Nanobody mutations against translation initiation factor IF-2

A phenylalanine on a loop near the N terminus of the target sits against side chains from three separate stretches of the starting nanobody. The target is translation initiation factor IF-2 from the Terrabacteria group, possibly a single domain of it. All structures and outcomes here are predictions from a structural model and have not been verified by measurement.

Target sequence: MGFADLSIADIAAEYHLPVEKVFHLCDRFKIAYKNQHTCLALEDAKAVISEILASKPKNLNDQDS

Starting nanobody: QVQLVESVGGLVQPGDSLRLSCAASGPNFSILITAWFRQVPGKEREFVSHIDDDGNINYADSVEGRFTISRDSAKRTVYLQMNTLAPEDTAAYYCAALLVRYDSSGTPRFGFSWGQGTLVTVSS

Modelled complex:
């Protein structure tokens, strides 16, 4: 079974994001962490991942990057 | 790792409907989040929709109003009902899930799983 604790680094790697983006989400949701190896509780992981998944496609008005 | 088993996609005509399913197989886990993505060759993967175990739902703007996500927790299956399909909906559709299993101490352990993808082609 491929089940394990879920760290900030694990989330970042899964979704090909910089760890810093996951830190910012944790800050927004008031989730405490020490570093990228901090493992998230179930509800915190759900909140962070739901927000990552809901990221919108590129906005037409912001095509400069 | 747990397997996600996607329904067969298909070749349909513009205006048709198609229902995709994503069933999680394997013992001793629950699904926390299921998401659908799609990818056109040469383009980045695009978010389509997700649903969590509390029933919270989100859709990408491009599909809202036409696609409906739902789940049957008893069958550990999530569905994507795609109505009013158009050629721009042609893509490989992937389901992905965040899973949880509790060990003997009651500690939650997490897994990620992705389906192999299924091709939906909308053509005249």
């Amino acid at each position: 079974m491929g089940f394990a604790d879920l760290s900030i680094a694990d989330i970042a790697a899964e979704y090909h994001l910089p760890v810093e983006k996951v830190f910012h989400l944790c800050d927004r949701f008031k989730i405490a962490y020490k570093n990228q190896h901090t493992c998230l509780a179930l509800e915190d992981a759900k909140a962070v991942i739901s927000e990552i998944l809901a990221s919108k496609p590129k906005n037409l008005n912001d095509q400069d990057s | 790792q747990v397997q996600l088993v996607e329904s067969v996609g298909g070749l349909v005509q513009p205006g048709d409907s198609l229902r995709l399913s994503c069933a999680a197989s394997g013992p001793n886990f629950s699904i926390l989040i299921t998401a659908w993505f799609r990818q056109v060759p040469g383009k980045e993967r695009e978010f389509v929709s997700h649903i969590d175990d509390d029933g919270n739902i989100n859709y990408a703007d491009s599909v809202e109003g036409r696609f409906t996500i739902s789940r049957d927790s008893a069958k550990r299956t999530v569905y994507l009902q795609m109505n009013t399909l158009a050629p721009e909906d042609t893509a490989a559709y992937y389901c992905a899930a965040l899973l949880v299993r509790y060990d003997s101490s009651g500690t939650p352990r997490f897994g990620f799983s992705w389906g192999q993808g299924t091709l939906v082609t909308v053509s005249s």

That phenylalanine is target Phe3. The site also includes the target's acidic Asp5 and Glu14, basic Lys46, and a hydrophobic surface formed by Leu6, Leu42, Ala45, Ile49 and Leu53. Numbering is sequential along each chain and follows no antibody scheme. Each round mutates the best binder so far, called the reference, and is judged against it.

Round 1. Would leaving D53G/L99P out of a panel mean missing a better binder? Result: No, predicted binding declines sharply. In the reference, binder Asp53 in CDR2 forms a salt bridge with target Lys46, and binder Leu99 in CDR3 touches target Phe3. The variant cannot be placed reliably, so lost charge pairing and a loop distorted by proline are only possible explanations.

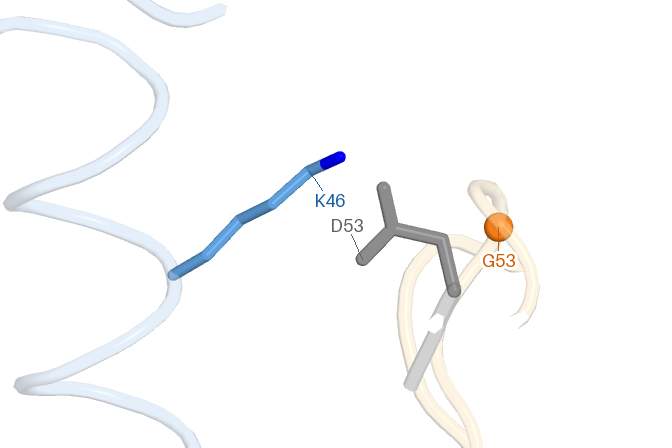
D53G is shown beside target Lys46, with the old side chain in gray, the new residue in orange and the target in blue. The close-ups each come from a single predicted structure, whose polar contacts are dashed; the text follows the consensus of the predictions, so the two can differ.

Round 2. Does F110Y/G111Y reduce affinity for the target? Result: Yes, modelled affinity decreases. Binder Phe110 in CDR3 rests on target Leu6 and Leu42 and shares a backbone hydrogen bond with target Ala4. With tyrosine, that bond moves to target Phe3, while binder Tyr111 reaches target Met1 and Gly2. The binder shifts, and its Val2 and Phe29 leave target Phe3, suggesting that the added bulk fits poorly.

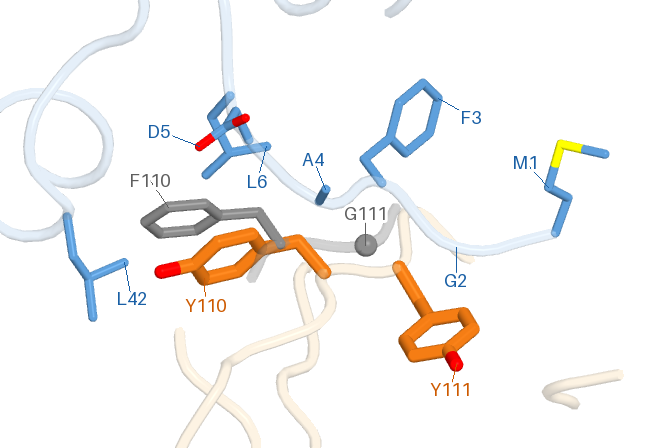
F110Y/G111Y is shown with target Met1 through Leu6 and Leu42.

Round 3. Determine whether binding rises after L32V/I33G. Result: No, it is predicted to fall steeply. In CDR1, binder Val32 keeps the leucine's contacts with target Leu42 and Lys46. Binder Gly33, however, gives up the contact with target Ile49, and binder Leu98 loses it too. Uncovering that hydrophobic side chain may be the main cost, though neither mutation is tested alone.

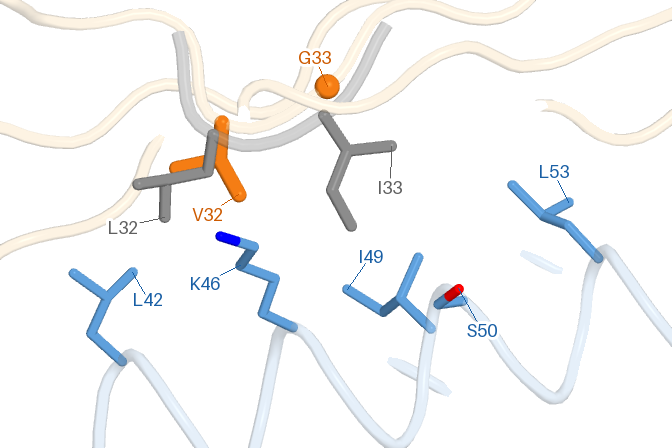
L32V/I33G is shown with target Leu42, Lys46, Ile49, Ser50 and Leu53.

Round 4. Where does H50L/F110W land relative to the reference? Result: Below it in predicted binding. Binder His50 in CDR2 touches target Ser50 and Leu53, whereas leucine trades Leu53 for Ala54. Binder Trp110 reaches target Ala45 but lacks the backbone hydrogen bond to target Ala4. The binder also shifts and loosens around target Phe3, perhaps to accommodate the larger ring.

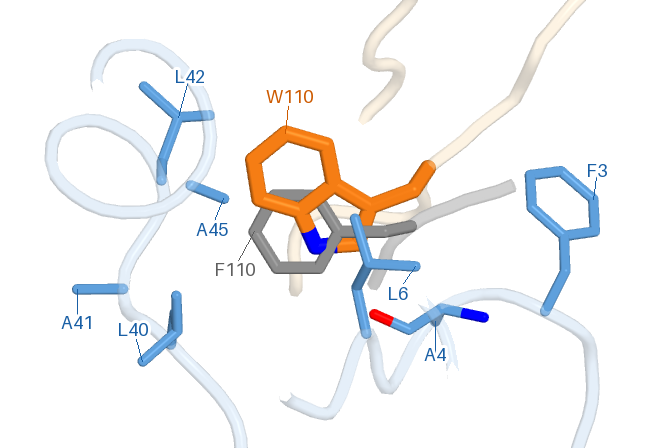
F110W is shown with target residues including Phe3, Ala4, Leu6, Leu42 and Ala45.

Round 5. If you try L32Q/R109E, what outcome do you anticipate? Result: A decline in computed binding. Binder Gln32 still touches target Leu42 and Lys46. In CDR3, binder Glu109 stays against target Phe3 and Ala4 but loses the arginine's salt bridge to target Asp5. Charge reversal is a plausible cause, though a polar glutamine beside a leucine may also contribute.

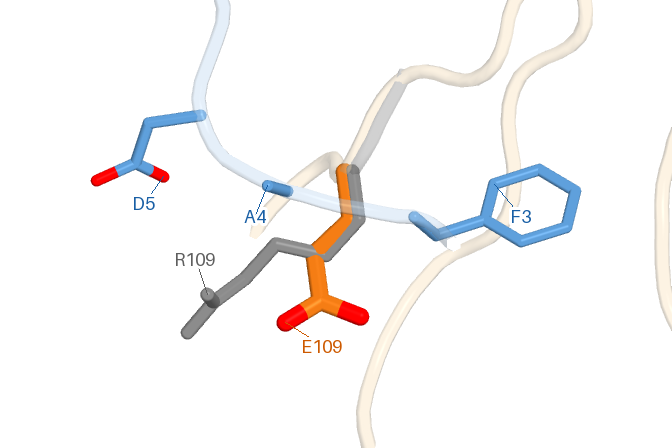
R109E is shown with target Phe3, Ala4 and Asp5.

Round 6. True or false: R109G/G111E strengthens binding. Result: False; predicted binding gets much weaker. Glycine removes the binder side chain that pairs with target Asp5, and glutamate adds bulk and negative charge where binder Gly111 only grazes target Gly2 and Phe3. No dependable complex emerges, so the new contacts are unknown.

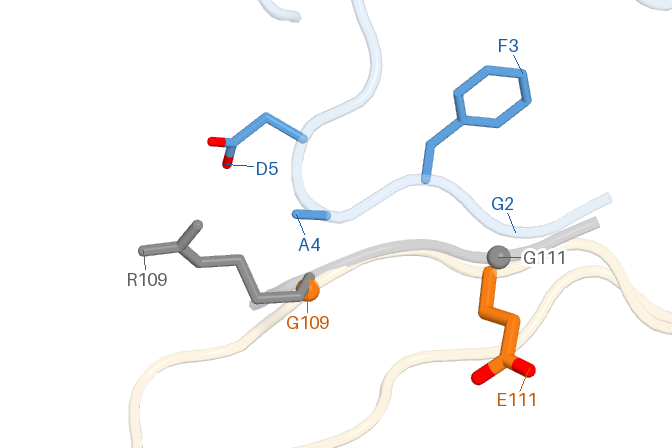
R109G/G111E is shown with target Gly2, Phe3, Ala4 and Asp5.

Round 7. Would leaving H50F out of a panel mean missing a better binder? Result: Yes, it is predicted to bind better. Binder Phe50 keeps the histidine's contacts with target Ser50 and Leu53 and adds target Ala54. A less polar ring probably suits this largely hydrophobic stretch of helix. The gain belongs to this single mutation, which enters the reference.

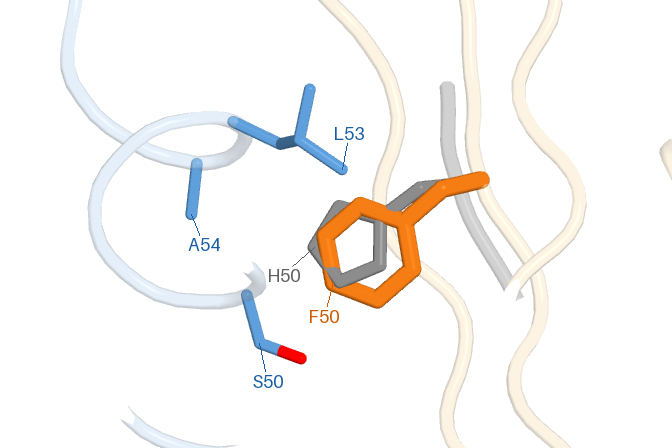
H50F is shown with target Ser50, Leu53 and Ala54.

Round 8. Does F110R/F112Y reduce affinity? Result: Yes, expected affinity drops greatly. In the reference, binder Phe110 lies on target Leu6, Leu42 and Ala45, and binder Phe112 in CDR3 meets target Leu6, Glu14, Tyr15 and Ile49. Burying a charge and a hydroxyl there could be costly, but the variant's placement is too uncertain to show it.

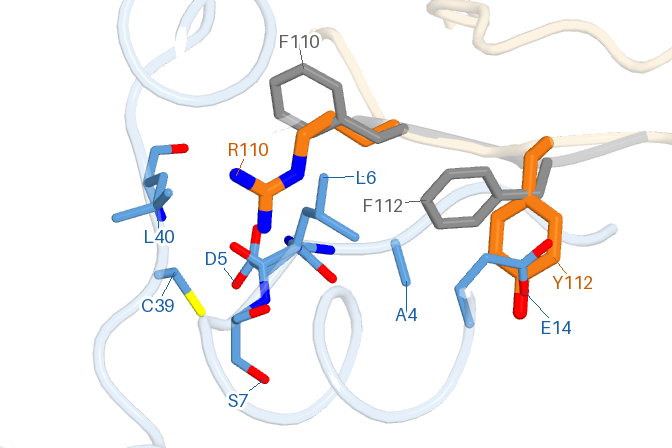
F110R/F112Y is overlaid on the reference pose, with target residues including Ala4, Asp5, Leu6 and Glu14.

Round 9. Determine whether binding rises after R109K/F110M. Result: Yes, predicted binding rises. Binder Lys109 preserves the salt bridge to target Asp5, and binder Met110 preserves both the hydrophobic contacts and the backbone bond to target Ala4. Elsewhere, binder Pro108 gains target Leu42, and binder Asp52 replaces binder Leu32 against target Lys46. These modest differences do not clearly explain the gain. Both mutations are carried forward.

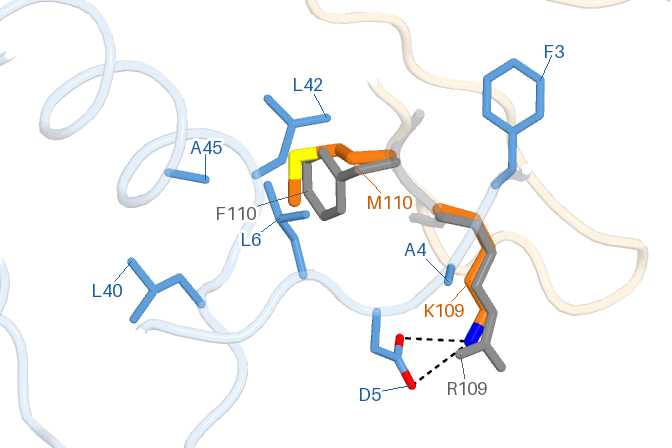
R109K/F110M is shown with target Phe3 through Leu6, Leu40, Leu42 and Ala45.

Round 10. Where does R101Y/F112P land relative to the reference? Result: Far below it in modelled binding. Binder Arg101 in CDR3 normally leans on target Phe3, while binder Phe112 spans target Leu6, Glu14, Tyr15 and Ile49. Proline is unlikely to cover that span and may bend the loop, but no trustworthy pose is available to confirm this.

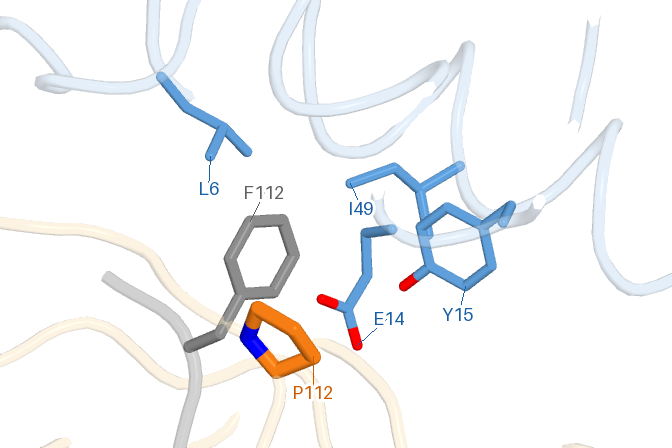
F112P is shown with target Leu6, Glu14, Tyr15 and Ile49.

Round 11. If you try D52R, what outcome do you anticipate? Result: Essentially no change in predicted binding. Like the aspartate, binder Arg52 in CDR2 touches target Lys46, and it adds a hydrogen bond to target Ser50. It also puts positive charge near that lysine, which loses its salt bridge to binder Asp54. The effects may cancel, and the reference keeps Asp52.

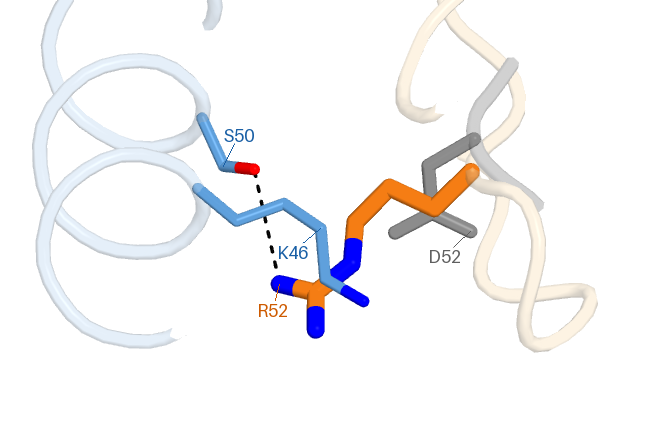
D52R is shown with target Lys46 and Ser50.

Round 12. True or false: L32I/L98F strengthens binding. Result: True, computed binding improves. Binder Leu98 in CDR3 touches only target Ile49, whereas phenylalanine also reaches target Leu6, Leu42, Ala45 and Lys46. Binder residue 32 moves from target Leu42 to Lys46, binder Asp52 gains a salt bridge to that lysine, and binder Met110 gives up target Ala45. Fuller hydrophobic coverage is a likely reason, but credit stays with the pair, and both join the reference.

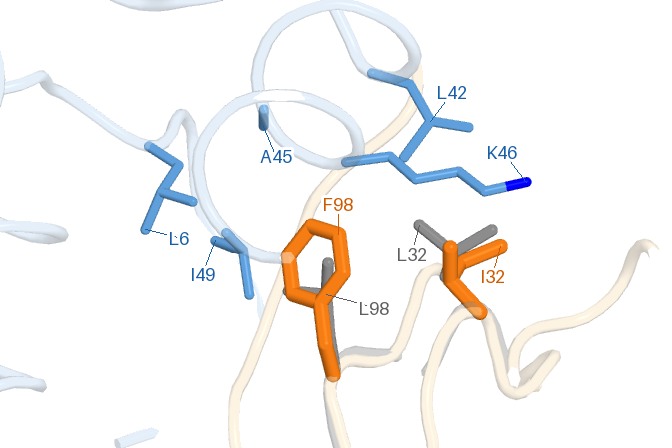
L32I/L98F is shown with target Leu6, Leu42, Ala45, Lys46 and Ile49.

Round 13. Would leaving F98M/F112K out of a panel mean missing a better binder? Result: No, predicted binding declines heavily. Of the ring's contacts, binder Met98 retains only target Ile49. Binder Lys112 forms a salt bridge with target Glu14 and a hydrogen bond to its backbone, but leaves target Leu6 and Ile49. The new polar bonds apparently cannot make up for the lost hydrophobic packing.

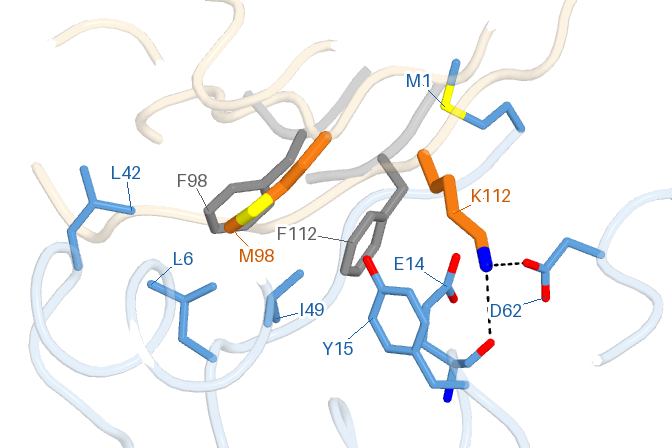
F98M/F112K is shown with target residues including Leu6, Glu14, Tyr15, Leu42 and Ile49.

Round 14. Does F50V/F98R reduce affinity? Result: Yes, modelled affinity decreases greatly. Binder Val50 keeps target Leu53 but no longer reaches target Ser50. Binder Arg98 pairs with target Glu14 and abandons the whole surface that the phenylalanine covers. Again, a salt bridge seems a poor exchange for that coverage.

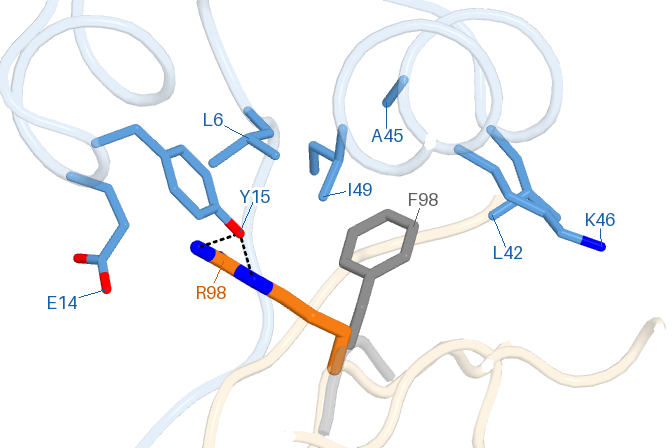
F98R is shown with target residues including Leu6, Glu14, Leu42 and Ile49.

Round 15. Determine whether binding rises after K109E/G111I. Result: No, it is predicted to fall a long way. Binder Glu109 loses the salt bridge to target Asp5 and the contact with target Phe3, and only brushes target Ala4. Binder Ile111 finds no stable partner, and binder Val2 and Phe29 lose target Phe3. Charge repulsion and crowding at the former glycine may together unsettle the target's N-terminal loop.

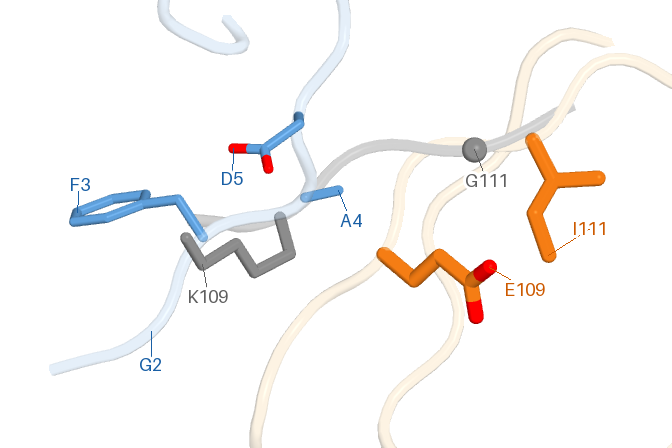
K109E/G111I is shown with target Gly2, Phe3, Ala4 and Asp5.

Round 16. Where does N58G/F98Y land relative to the reference? Result: Below it in expected binding. In CDR2, binder Gly58 loses the asparagine's contact with target Ala54, and binder Phe50 slips off target Ser50. Binder Tyr98 keeps the ring's contacts and adds a hydrogen bond to the backbone of target Leu42. Either looser CDR2 packing or the cost of burying a hydroxyl could outweigh that bond.

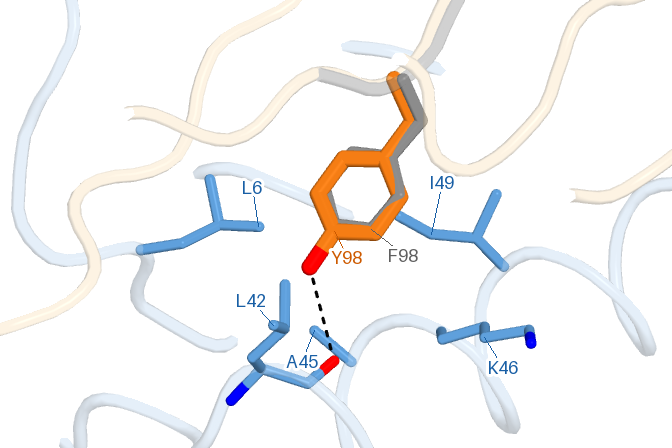
F98Y is shown with target Leu6, Leu42, Ala45, Lys46 and Ile49.

Round 17. If you try F50I/M110L, what outcome do you anticipate? Result: A large decline in predicted binding. In the reference, binder Phe50 covers target Ser50 and Leu53, and binder Met110 lies against target Leu6 and Leu42. Both replacements are hydrophobic, so their branched shapes may be the problem. Without a reliable pose, contacts cannot settle the matter.

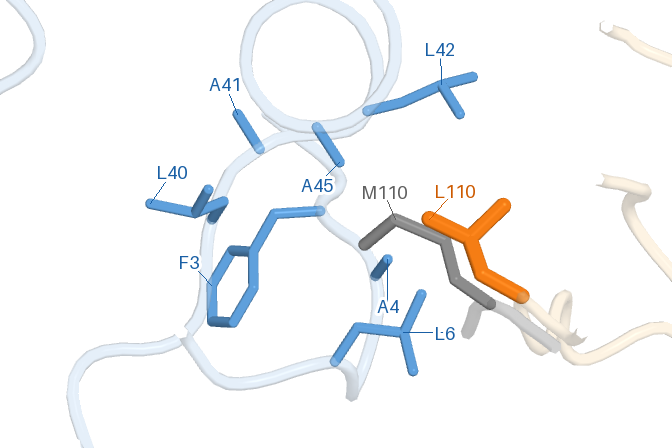
M110L is shown with target residues including Ala4, Leu6, Leu42 and Ala45.

The best design overall comes from round 12 and carries L32I/H50F/L98F/R109K/F110M. It is predicted to bind far better than the starting nanobody, and its interface is modelled with confidence.

Final nanobody: QVQLVESVGGLVQPGDSLRLSCAASGPNFSIIITAWFRQVPGKEREFVSFIDDDGNINYADSVEGRFTISRDSAKRTVYLQMNTLAPEDTAAYYCAAFLVRYDSSGTPKMGFSWGQGTLVTVSS

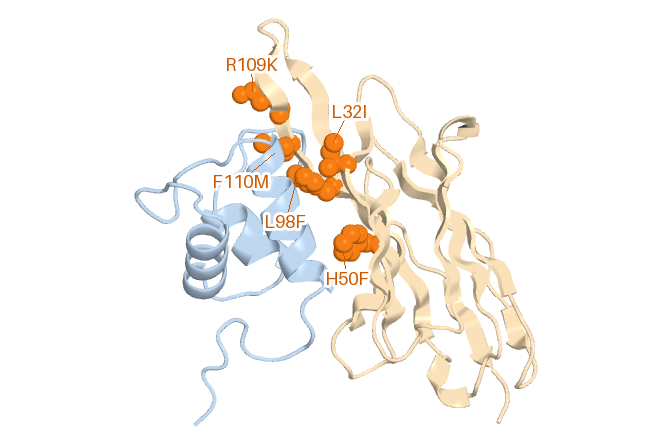
The final complex is shown with the target in pale blue, the binder in pale orange and the side chains that differ from the start as orange spheres.

The predictions favor a binder that covers the target's hydrophobic surface with well-fitted nonpolar side chains. Binder Phe98, Met110, Phe112 and Ile33 together cover target Leu6, Leu42, Ala45 and Ile49. Binder Phe50 joins framework Phe37 and Phe47 around target Leu53. Only H50F improves the design in isolation, so the other side-chain preferences are inferred from paired mutations.

Around that core, the predictions favor lysine or arginine at binder position 109 opposite target Asp5, a backbone hydrogen bond from position 110 to target Ala4, and glycine at 111. Binder Val2, Phe29, Leu99 and Arg101 surround target Phe3, and binder Trp114 hydrogen bonds to target Glu14. Binder Asp52, Asp53 and Asp54 pair with target Lys46, although position 52 tolerates arginine.

The predictions disfavor designs that put charge at binder positions 98, 110 or 112, an acid at 109, bulk at 111, proline at 99 or 112, or glycine in place of a contacting side chain. They also suggest that hydrophobicity needs a matching shape, since variants with leucine, valine or isoleucine at 50, or with tyrosine, tryptophan or leucine at 110, all fall behind their references.